# Shaping a minibinder for a DUF1254 protein

The target is a DUF1254 domain-containing protein from a Flavobacteriaceae bacterium, possibly a single domain of it. The site spans strands rich in aromatic and aliphatic side chains, together with nearby loops, including one near the N-terminus.

Target sequence: MKNDHNINDNELKFYNLPSDKSKVVVMPNPDFLYVVSFYDLRNGPLNLTGKMPDSTYWSISFYKSNTINWYVKNDKEFKDNHLNIVLSKSTVDLDLNSSTIIKSPDEKGVILIRILIEKKDEESIKFYKSIQKSISLKRIL

Starting binder, a helical chain of 74 residues: SPIAEALEKLRNEVKERMIAALPVVAGLQAALNDGNRTGYEDMTDDEIRAEIEKLQKELRPLAPLLEAVREAQQ

Computed backbone of the complex, before any changes:
Amino acid sequence: MKNDHNINDNELKFYNLPSDKSKVVVMPNPDFLYVVSFYDLRNGPLNLTGKMPDSTYWSISFYKSNTINWYVKNDKEFKDNHLNIVLSKSTVDLDLNSSTIIKSPDEKGVILIRILIEKKDEESIKFYKSIQKSISLKRIL
Amino acid sequence: SPIAEALEKLRNEVKERMIAALPVVAGLQAALNDGNRTGYEDMTDDEIRAEIEKLQKELRPLAPLLEAVREAQQ
């Protein structure tokens, strides 16, 4: 019985590769792992961290609650693969070495991370799932 | 309370609908912006833009609904 699946704010949800035994008109790209979070900054900033892959495409997108995209960057737009984003509604004046500080237009929104798996062999899937699970979202305070 | 439980279930359902659609929107946007057209190779740019608009139209009422539920929960 699968009735205990709250989707809480400020928590990451990790999704397996889309698998679909039925046909749909348009579906999520089946070669991606997804991470989703509904964030709420009313109690302070959030720190999004992870060691992202350096061997495949990945992207991070932020959406307003009304689903308008207000931030997107892919792997080629980052200086390295050590993700360290501080997401805040207010200006953050903390000494957060190696962090990228991003100011959200609203207190609430959605984070979407996409990681491409080009070769769907068992070893690659295991490797990228381990990267996916290493991504962390935590309240700074 | 039955009302509090019903509100939480509704909040989760609205979030689930957004989670179902946002990855599709993001993939279509990447096809236009990044050239990653995997899964959409047979669509023209105009078809992709039309699908994004359709999905965003379906998503548009979910934001106010989510906020109304959040307000009711305090």

Every structure and binding effect here is inferred by computation, not observed in an experiment. Each design makes one substitution in the binder and is compared with the working design, the best one so far.

## The first helix

Problem: What happens when Val24, midway along the binder's first helix, becomes Ala?

Solution: Predicted affinity holds steady. Valine lies against target Val26, Met27 and Pro28, whereas alanine only grazes Val26, so this packing seems dispensable. The starting binder remains the working design.

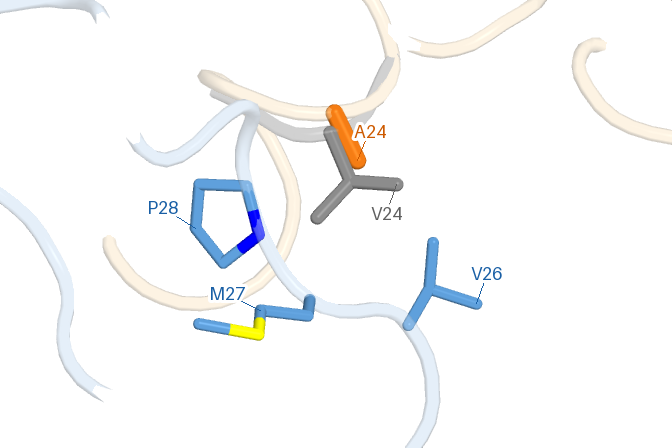
Val24 to Ala near target Val26, Met27 and Pro28, with the old side chain gray, the new one orange and the target blue. Each close-up shows one of several predicted models, with close polar atoms joined by dashes; the text goes by what most predictions agree on, which may be fewer bonds.

Problem: How does Ile19 to Val fare in the same helix?

Solution: Computed binding is about the same. The shorter side chain loses target Ile7 but keeps Tyr15, Val36 and Phe38, apparently enough of this hydrophobic patch. Ile19 stays.

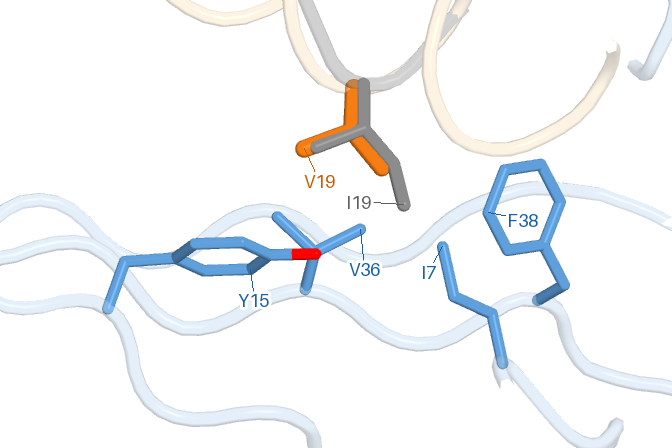
Ile19 to Val amid target Ile7, Tyr15, Val36 and Phe38.

Problem: What about Asn12 to Asp, earlier in the helix?

Solution: The prediction hardly moves. Aspartate still touches target Asn6 but gives up hydrogen bonds to it and to the Ile7 backbone, which suggests that these bonds add little alone. Asn12 stays.

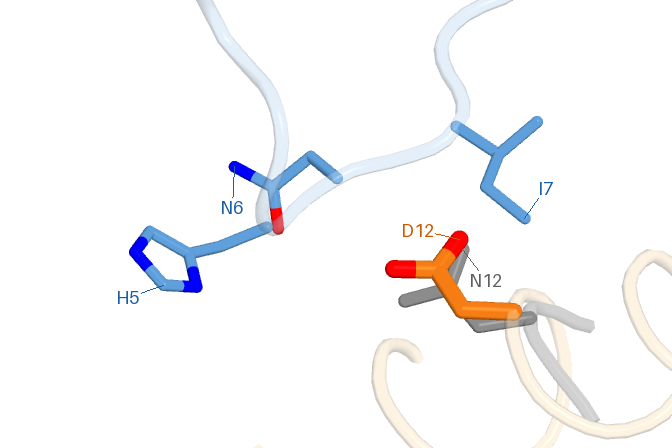
Asn12 to Asp beside target Asn6 and Ile7.

Problem: What does Leu22 to Tyr do near the middle of the helix?

Solution: The modelled interaction is about as strong as before. Tyrosine keeps leucine's contacts with target Tyr63, Thr67 and Val110 and adds a hydrogen bond to the Ser65 backbone. Binder Asp34 meanwhile loses target Tyr57, so gains and losses may cancel. Leu22 stays.

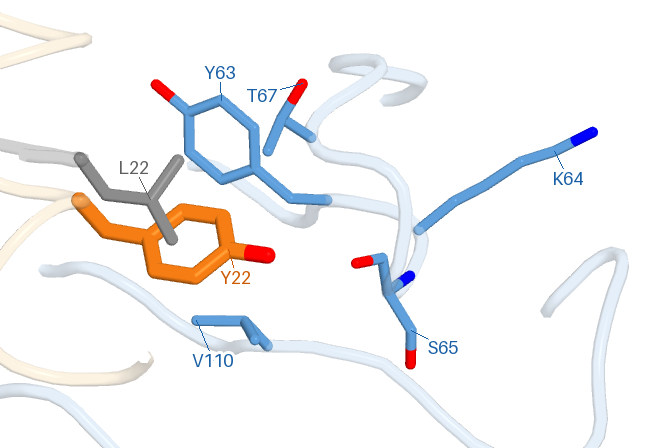
Leu22 to Tyr with target Tyr63, Ser65, Thr67 and Val110.

Problem: What follows from Lys15 to Glu, a charge reversal in the first helix?

Solution: Predicted affinity is lower. Lysine lies against target Ile7 and Phe38, hydrogen-bonds to the Ile7 backbone and forms a salt bridge with Asp9. Glutamate keeps Phe38 and pairs with target Lys13, but puts a negative charge near Asp9. Repulsion may unsettle that loop, since binder Asn12 also loses its hydrogen bonds there.

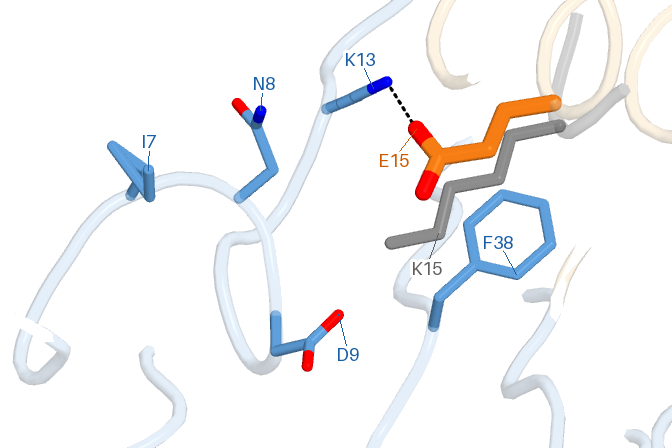
Lys15 to Glu near target Ile7, Asp9, Lys13 and Phe38.

Problem: And Lys15 to Val?

Solution: Computed binding goes down sharply. Valine touches target Ile7 and Phe38 but makes neither polar link, and binder Asn12, Glu16 and Ile19 all lose interactions with Ile7. A short, branched side chain may support this loop poorly, and it also suits a helix less well. Lys15 stays.

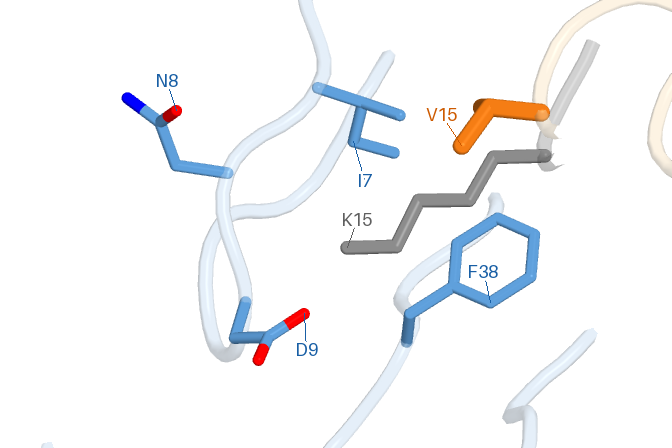
Lys15 to Val near target Ile7, Asp9 and Phe38.

Problem: How does Gln29 to Trp compare, farther along the helix?

Solution: It comes out behind in the prediction and is dropped. Glutamine only brushes target Tyr63, and tryptophan finds no stable partner. The contacts leave the size of the cost unexplained.

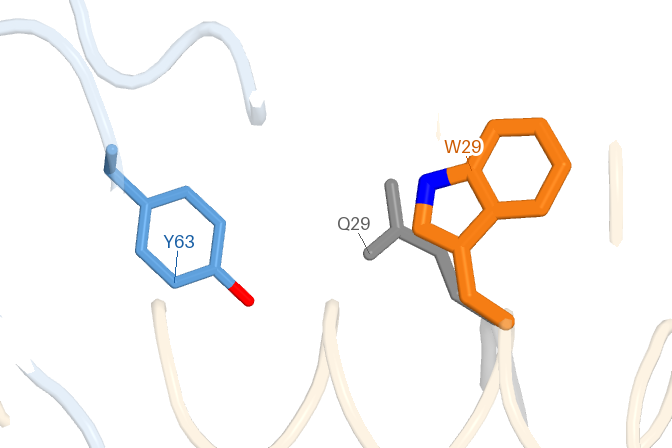
Gln29 to Trp near target Tyr63.

## The second helix and the connecting loop

Problem: What does Ala63 to Gln do in the binder's second helix?

Solution: Predicted affinity is essentially unchanged. Alanine touches target Asn66, and glutamine also reaches Ser65, but extra contact with this polar loop seems to count for little. Ala63 stays.

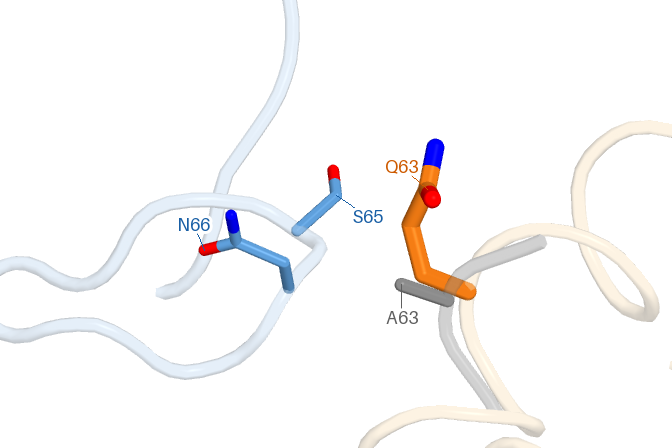
Ala63 to Gln beside target Ser65 and Asn66.

Problem: What about Asn36 to Gln, in the loop between the binder's helices?

Solution: This design is predicted to bind more tightly. Asparagine only skims target Phe32, Tyr57 and Leu116, while glutamine settles against the two rings. Its extra methylene probably supplies the reach. Gln36 enters the working design.

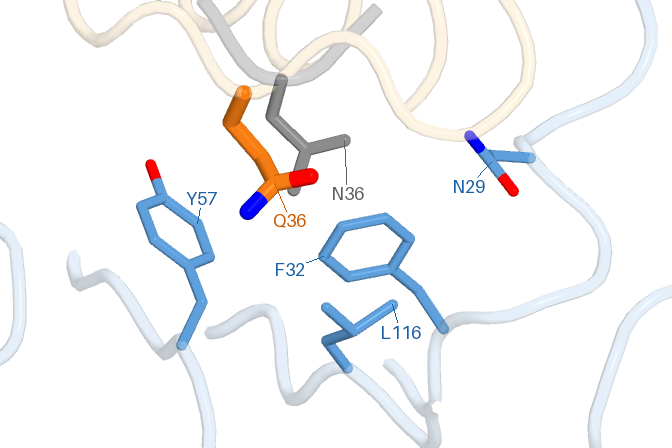
Asn36 to Gln near target Phe32, Tyr57 and Leu116.

## Along the target's strands and N-terminal loop

Problem: Back in the first helix, how does Leu22 to Phe fare?

Solution: The modelled interaction gets weaker. Both side chains meet target Tyr63, Thr67 and Val110, so the partners alone do not explain it. Perhaps a rigid ring carries a cost that tyrosine offsets with its hydrogen bond. Leu22 stays.

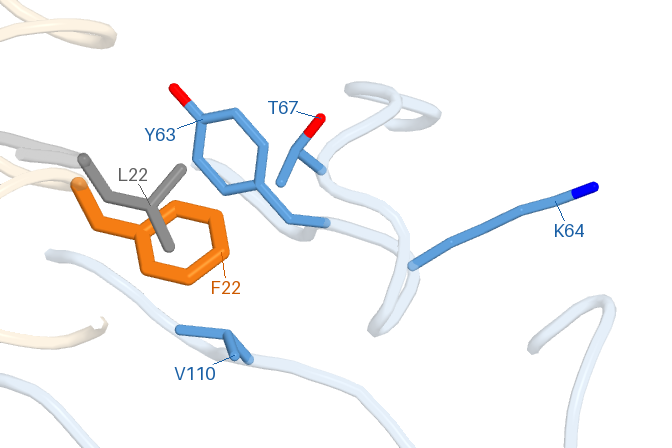
Leu22 to Phe with target Tyr63, Thr67 and Val110.

Problem: What happens with Ala26 to Phe, one turn along?

Solution: Computed binding goes down. Alanine sits just within reach of target Tyr63, Leu112 and Arg114. Phenylalanine presses against Ser59, Ile60, Ser61, Val72, Leu112 and Arg114, while binder Gln36 loses target Phe32. The added contact may really be crowding, and Ala26 stays.

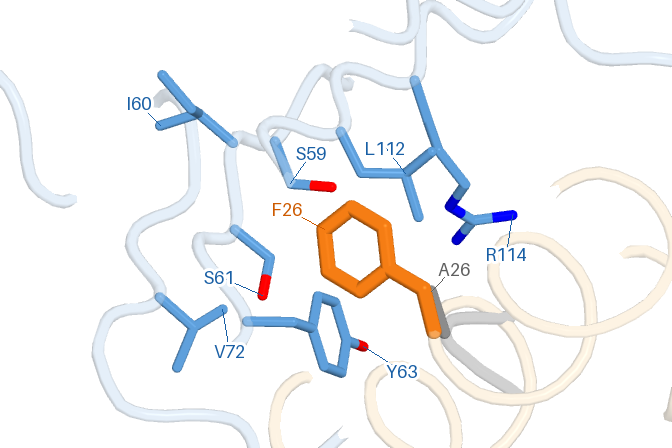
Ala26 to Phe among target Ser59, Ile60, Ser61, Val72, Leu112 and Arg114.

Problem: What is the effect of Val24 to Tyr?

Solution: The two designs are level in the prediction. Of valine's target partners, Val26, Met27 and Pro28, tyrosine keeps only the proline. With alanine also tolerated, this position appears indifferent to size. Val24 stays.

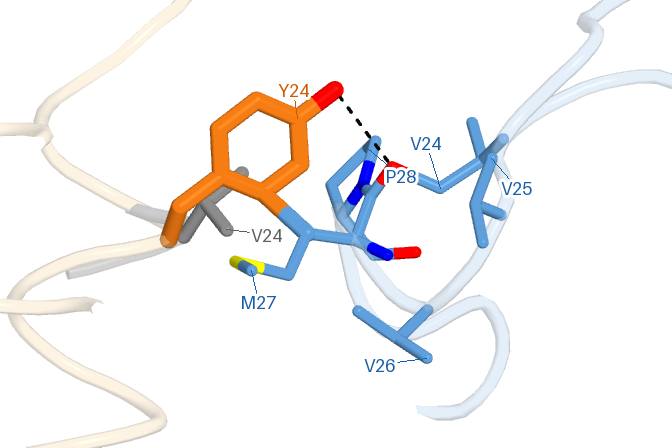
Val24 to Tyr near target Val26, Met27 and Pro28.

Problem: How does Lys15 to Trp compare?

Solution: It is predicted to bind more weakly. The indole rests against target Lys13 and Phe38, abandoning Ile7 and Asp9. Binder Arg11 and Asn12 also lose contacts with the target's N-terminal loop, which the bulky ring may displace.

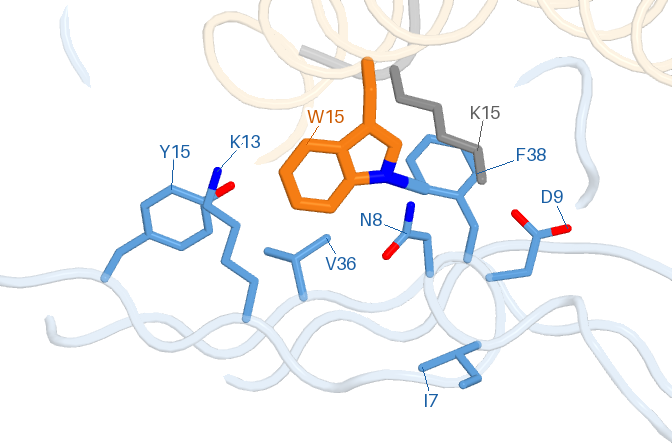
Lys15 to Trp near target Ile7, Asp9, Lys13 and Phe38.

Problem: And Lys15 to Pro?

Solution: Predicted affinity is lower. Only the contact with target Ile7 survives, and binder Arg11 and Asn12 again lose links to the loop. Proline lacks a backbone NH and may also distort the helix. Lys15 stays.

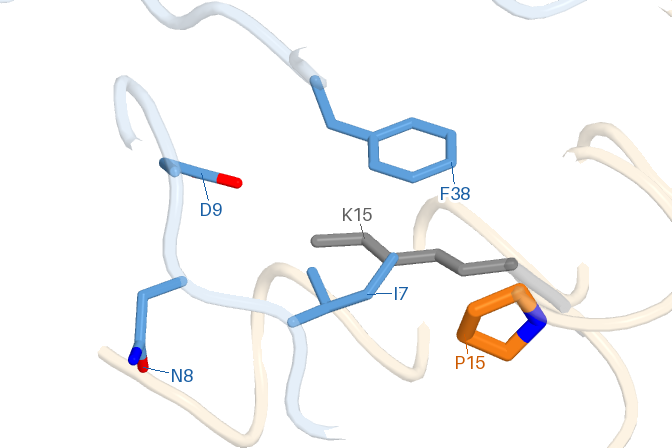
Lys15 to Pro near target Ile7, Asp9 and Phe38.

Problem: What does Asp34 to Glu do at the end of the first helix?

Solution: Computed binding goes up. Both acids hydrogen-bond to target Tyr57 and Asn74 and lie against Tyr57, and binder Gln36 even loses target Phe32. No new contact explains the gain, though a longer side chain may make the same bonds with less strain. Glu34 joins Gln36 in the working design.

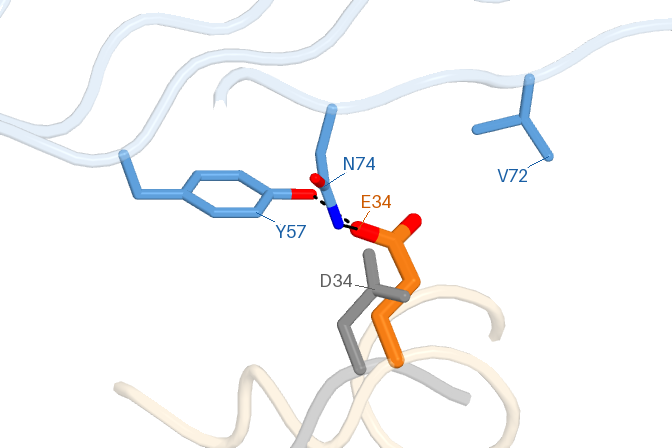
Asp34 to Glu with target Tyr57 and Asn74.

Problem: What follows from Lys15 to Met?

Solution: Predicted affinity stays about the same. Methionine keeps target Ile7 and Phe38 without lysine's salt bridge or hydrogen bond, so a positive charge appears optional. What seems to matter is a long, flexible side chain that does not repel target Asp9. The working design keeps lysine.

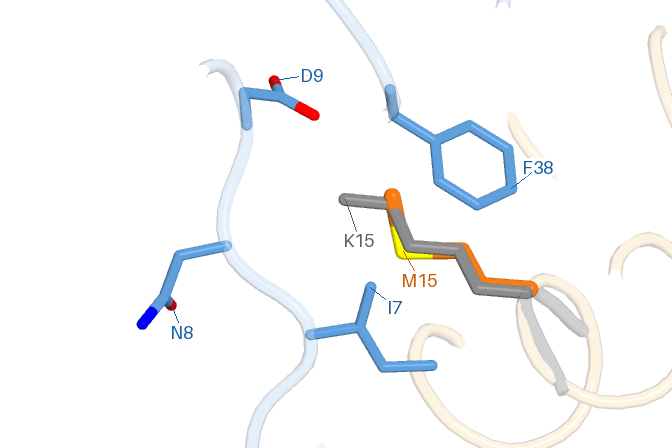
Lys15 to Met near target Ile7, Asp9 and Phe38.

Problem: How does Leu22 to Phe fare now that Glu34 is present?

Solution: It again comes out behind in the prediction. Target Tyr63, Thr67 and Val110 remain its partners, so any cost presumably lies in how the ring fits them. Leu22 stays.

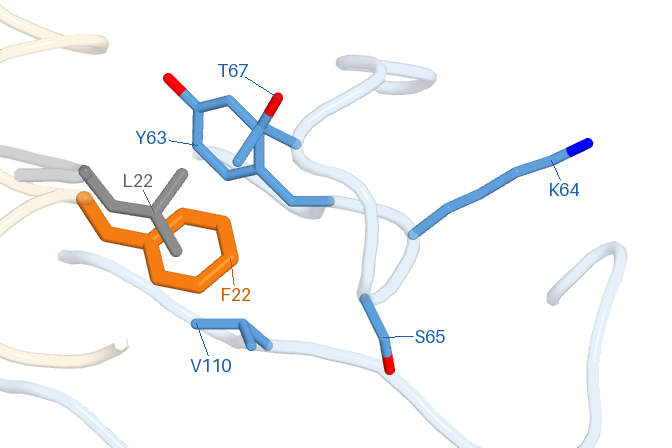
Leu22 to Phe beside target Tyr63, Thr67 and Val110.

Problem: What about Pro23 to Met, in the middle of the first helix?

Solution: The modelled interaction gets stronger. Proline touches only target Tyr34. Methionine also reaches Tyr15 and Pro28, and its backbone hydrogen-bonds to Tyr34. Wider hydrophobic contact and a restored backbone NH could both contribute. Met23 is carried forward.

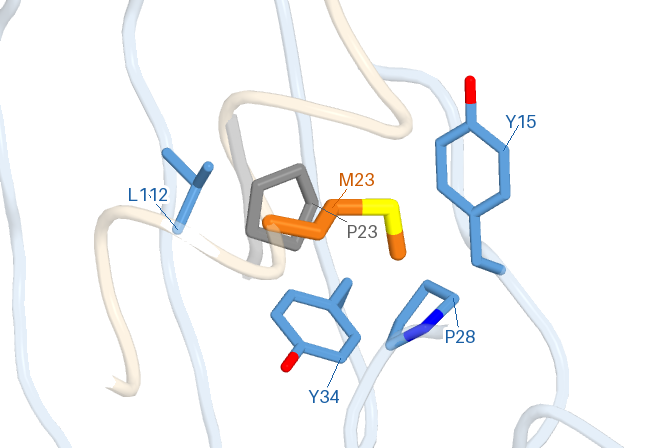
Pro23 to Met with target Tyr15, Pro28 and Tyr34.

## The whole interface

The best design combines Asn36 to Gln, Asp34 to Glu and Pro23 to Met. It is predicted to bind far more tightly than the starting binder, and its modelled interface is a confident one.

Final sequence: SPIAEALEKLRNEVKERMIAALMVVAGLQAALNEGQRTGYEDMTDDEIRAEIEKLQKELRPLAPLLEAVREAQQ

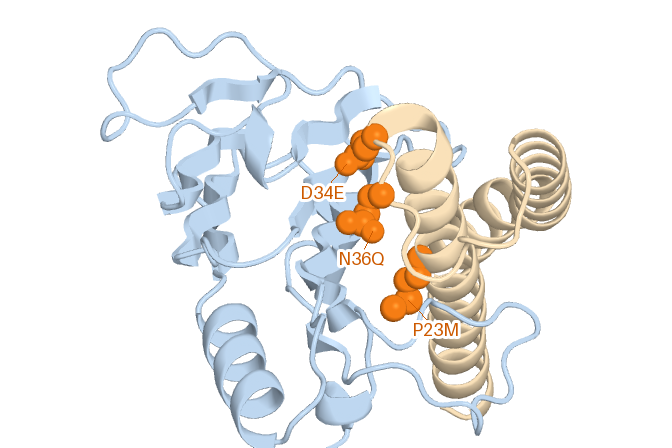
The final complex, with the target pale blue, the binder pale orange and the substituted side chains as orange spheres.

The predictions favor a hydrophobic stripe along the binder's first helix. Met18 and Ile19 cover target Phe38, with valine tolerated at 19. Leu22 meets target Tyr63 and Val110, and a flexible Met23 spans target Tyr15, Pro28 and Tyr34.

At one end of this stripe, binder position 15 does best with long, unbranched lysine or methionine against target Ile7 and Phe38. At the other, the predictions prefer the longer polar side chains Glu34 and Gln36 around target Tyr57. The second helix adds salt bridges, untested by substitution, from Glu67 to target Lys108 and from Arg70 to target Asp9.

Binder positions 12, 24 and 63 tolerate the substitutions tried. The predictions argue against glutamate, tryptophan, proline and especially valine at 15, phenylalanine at 22 or 26, and tryptophan at 29.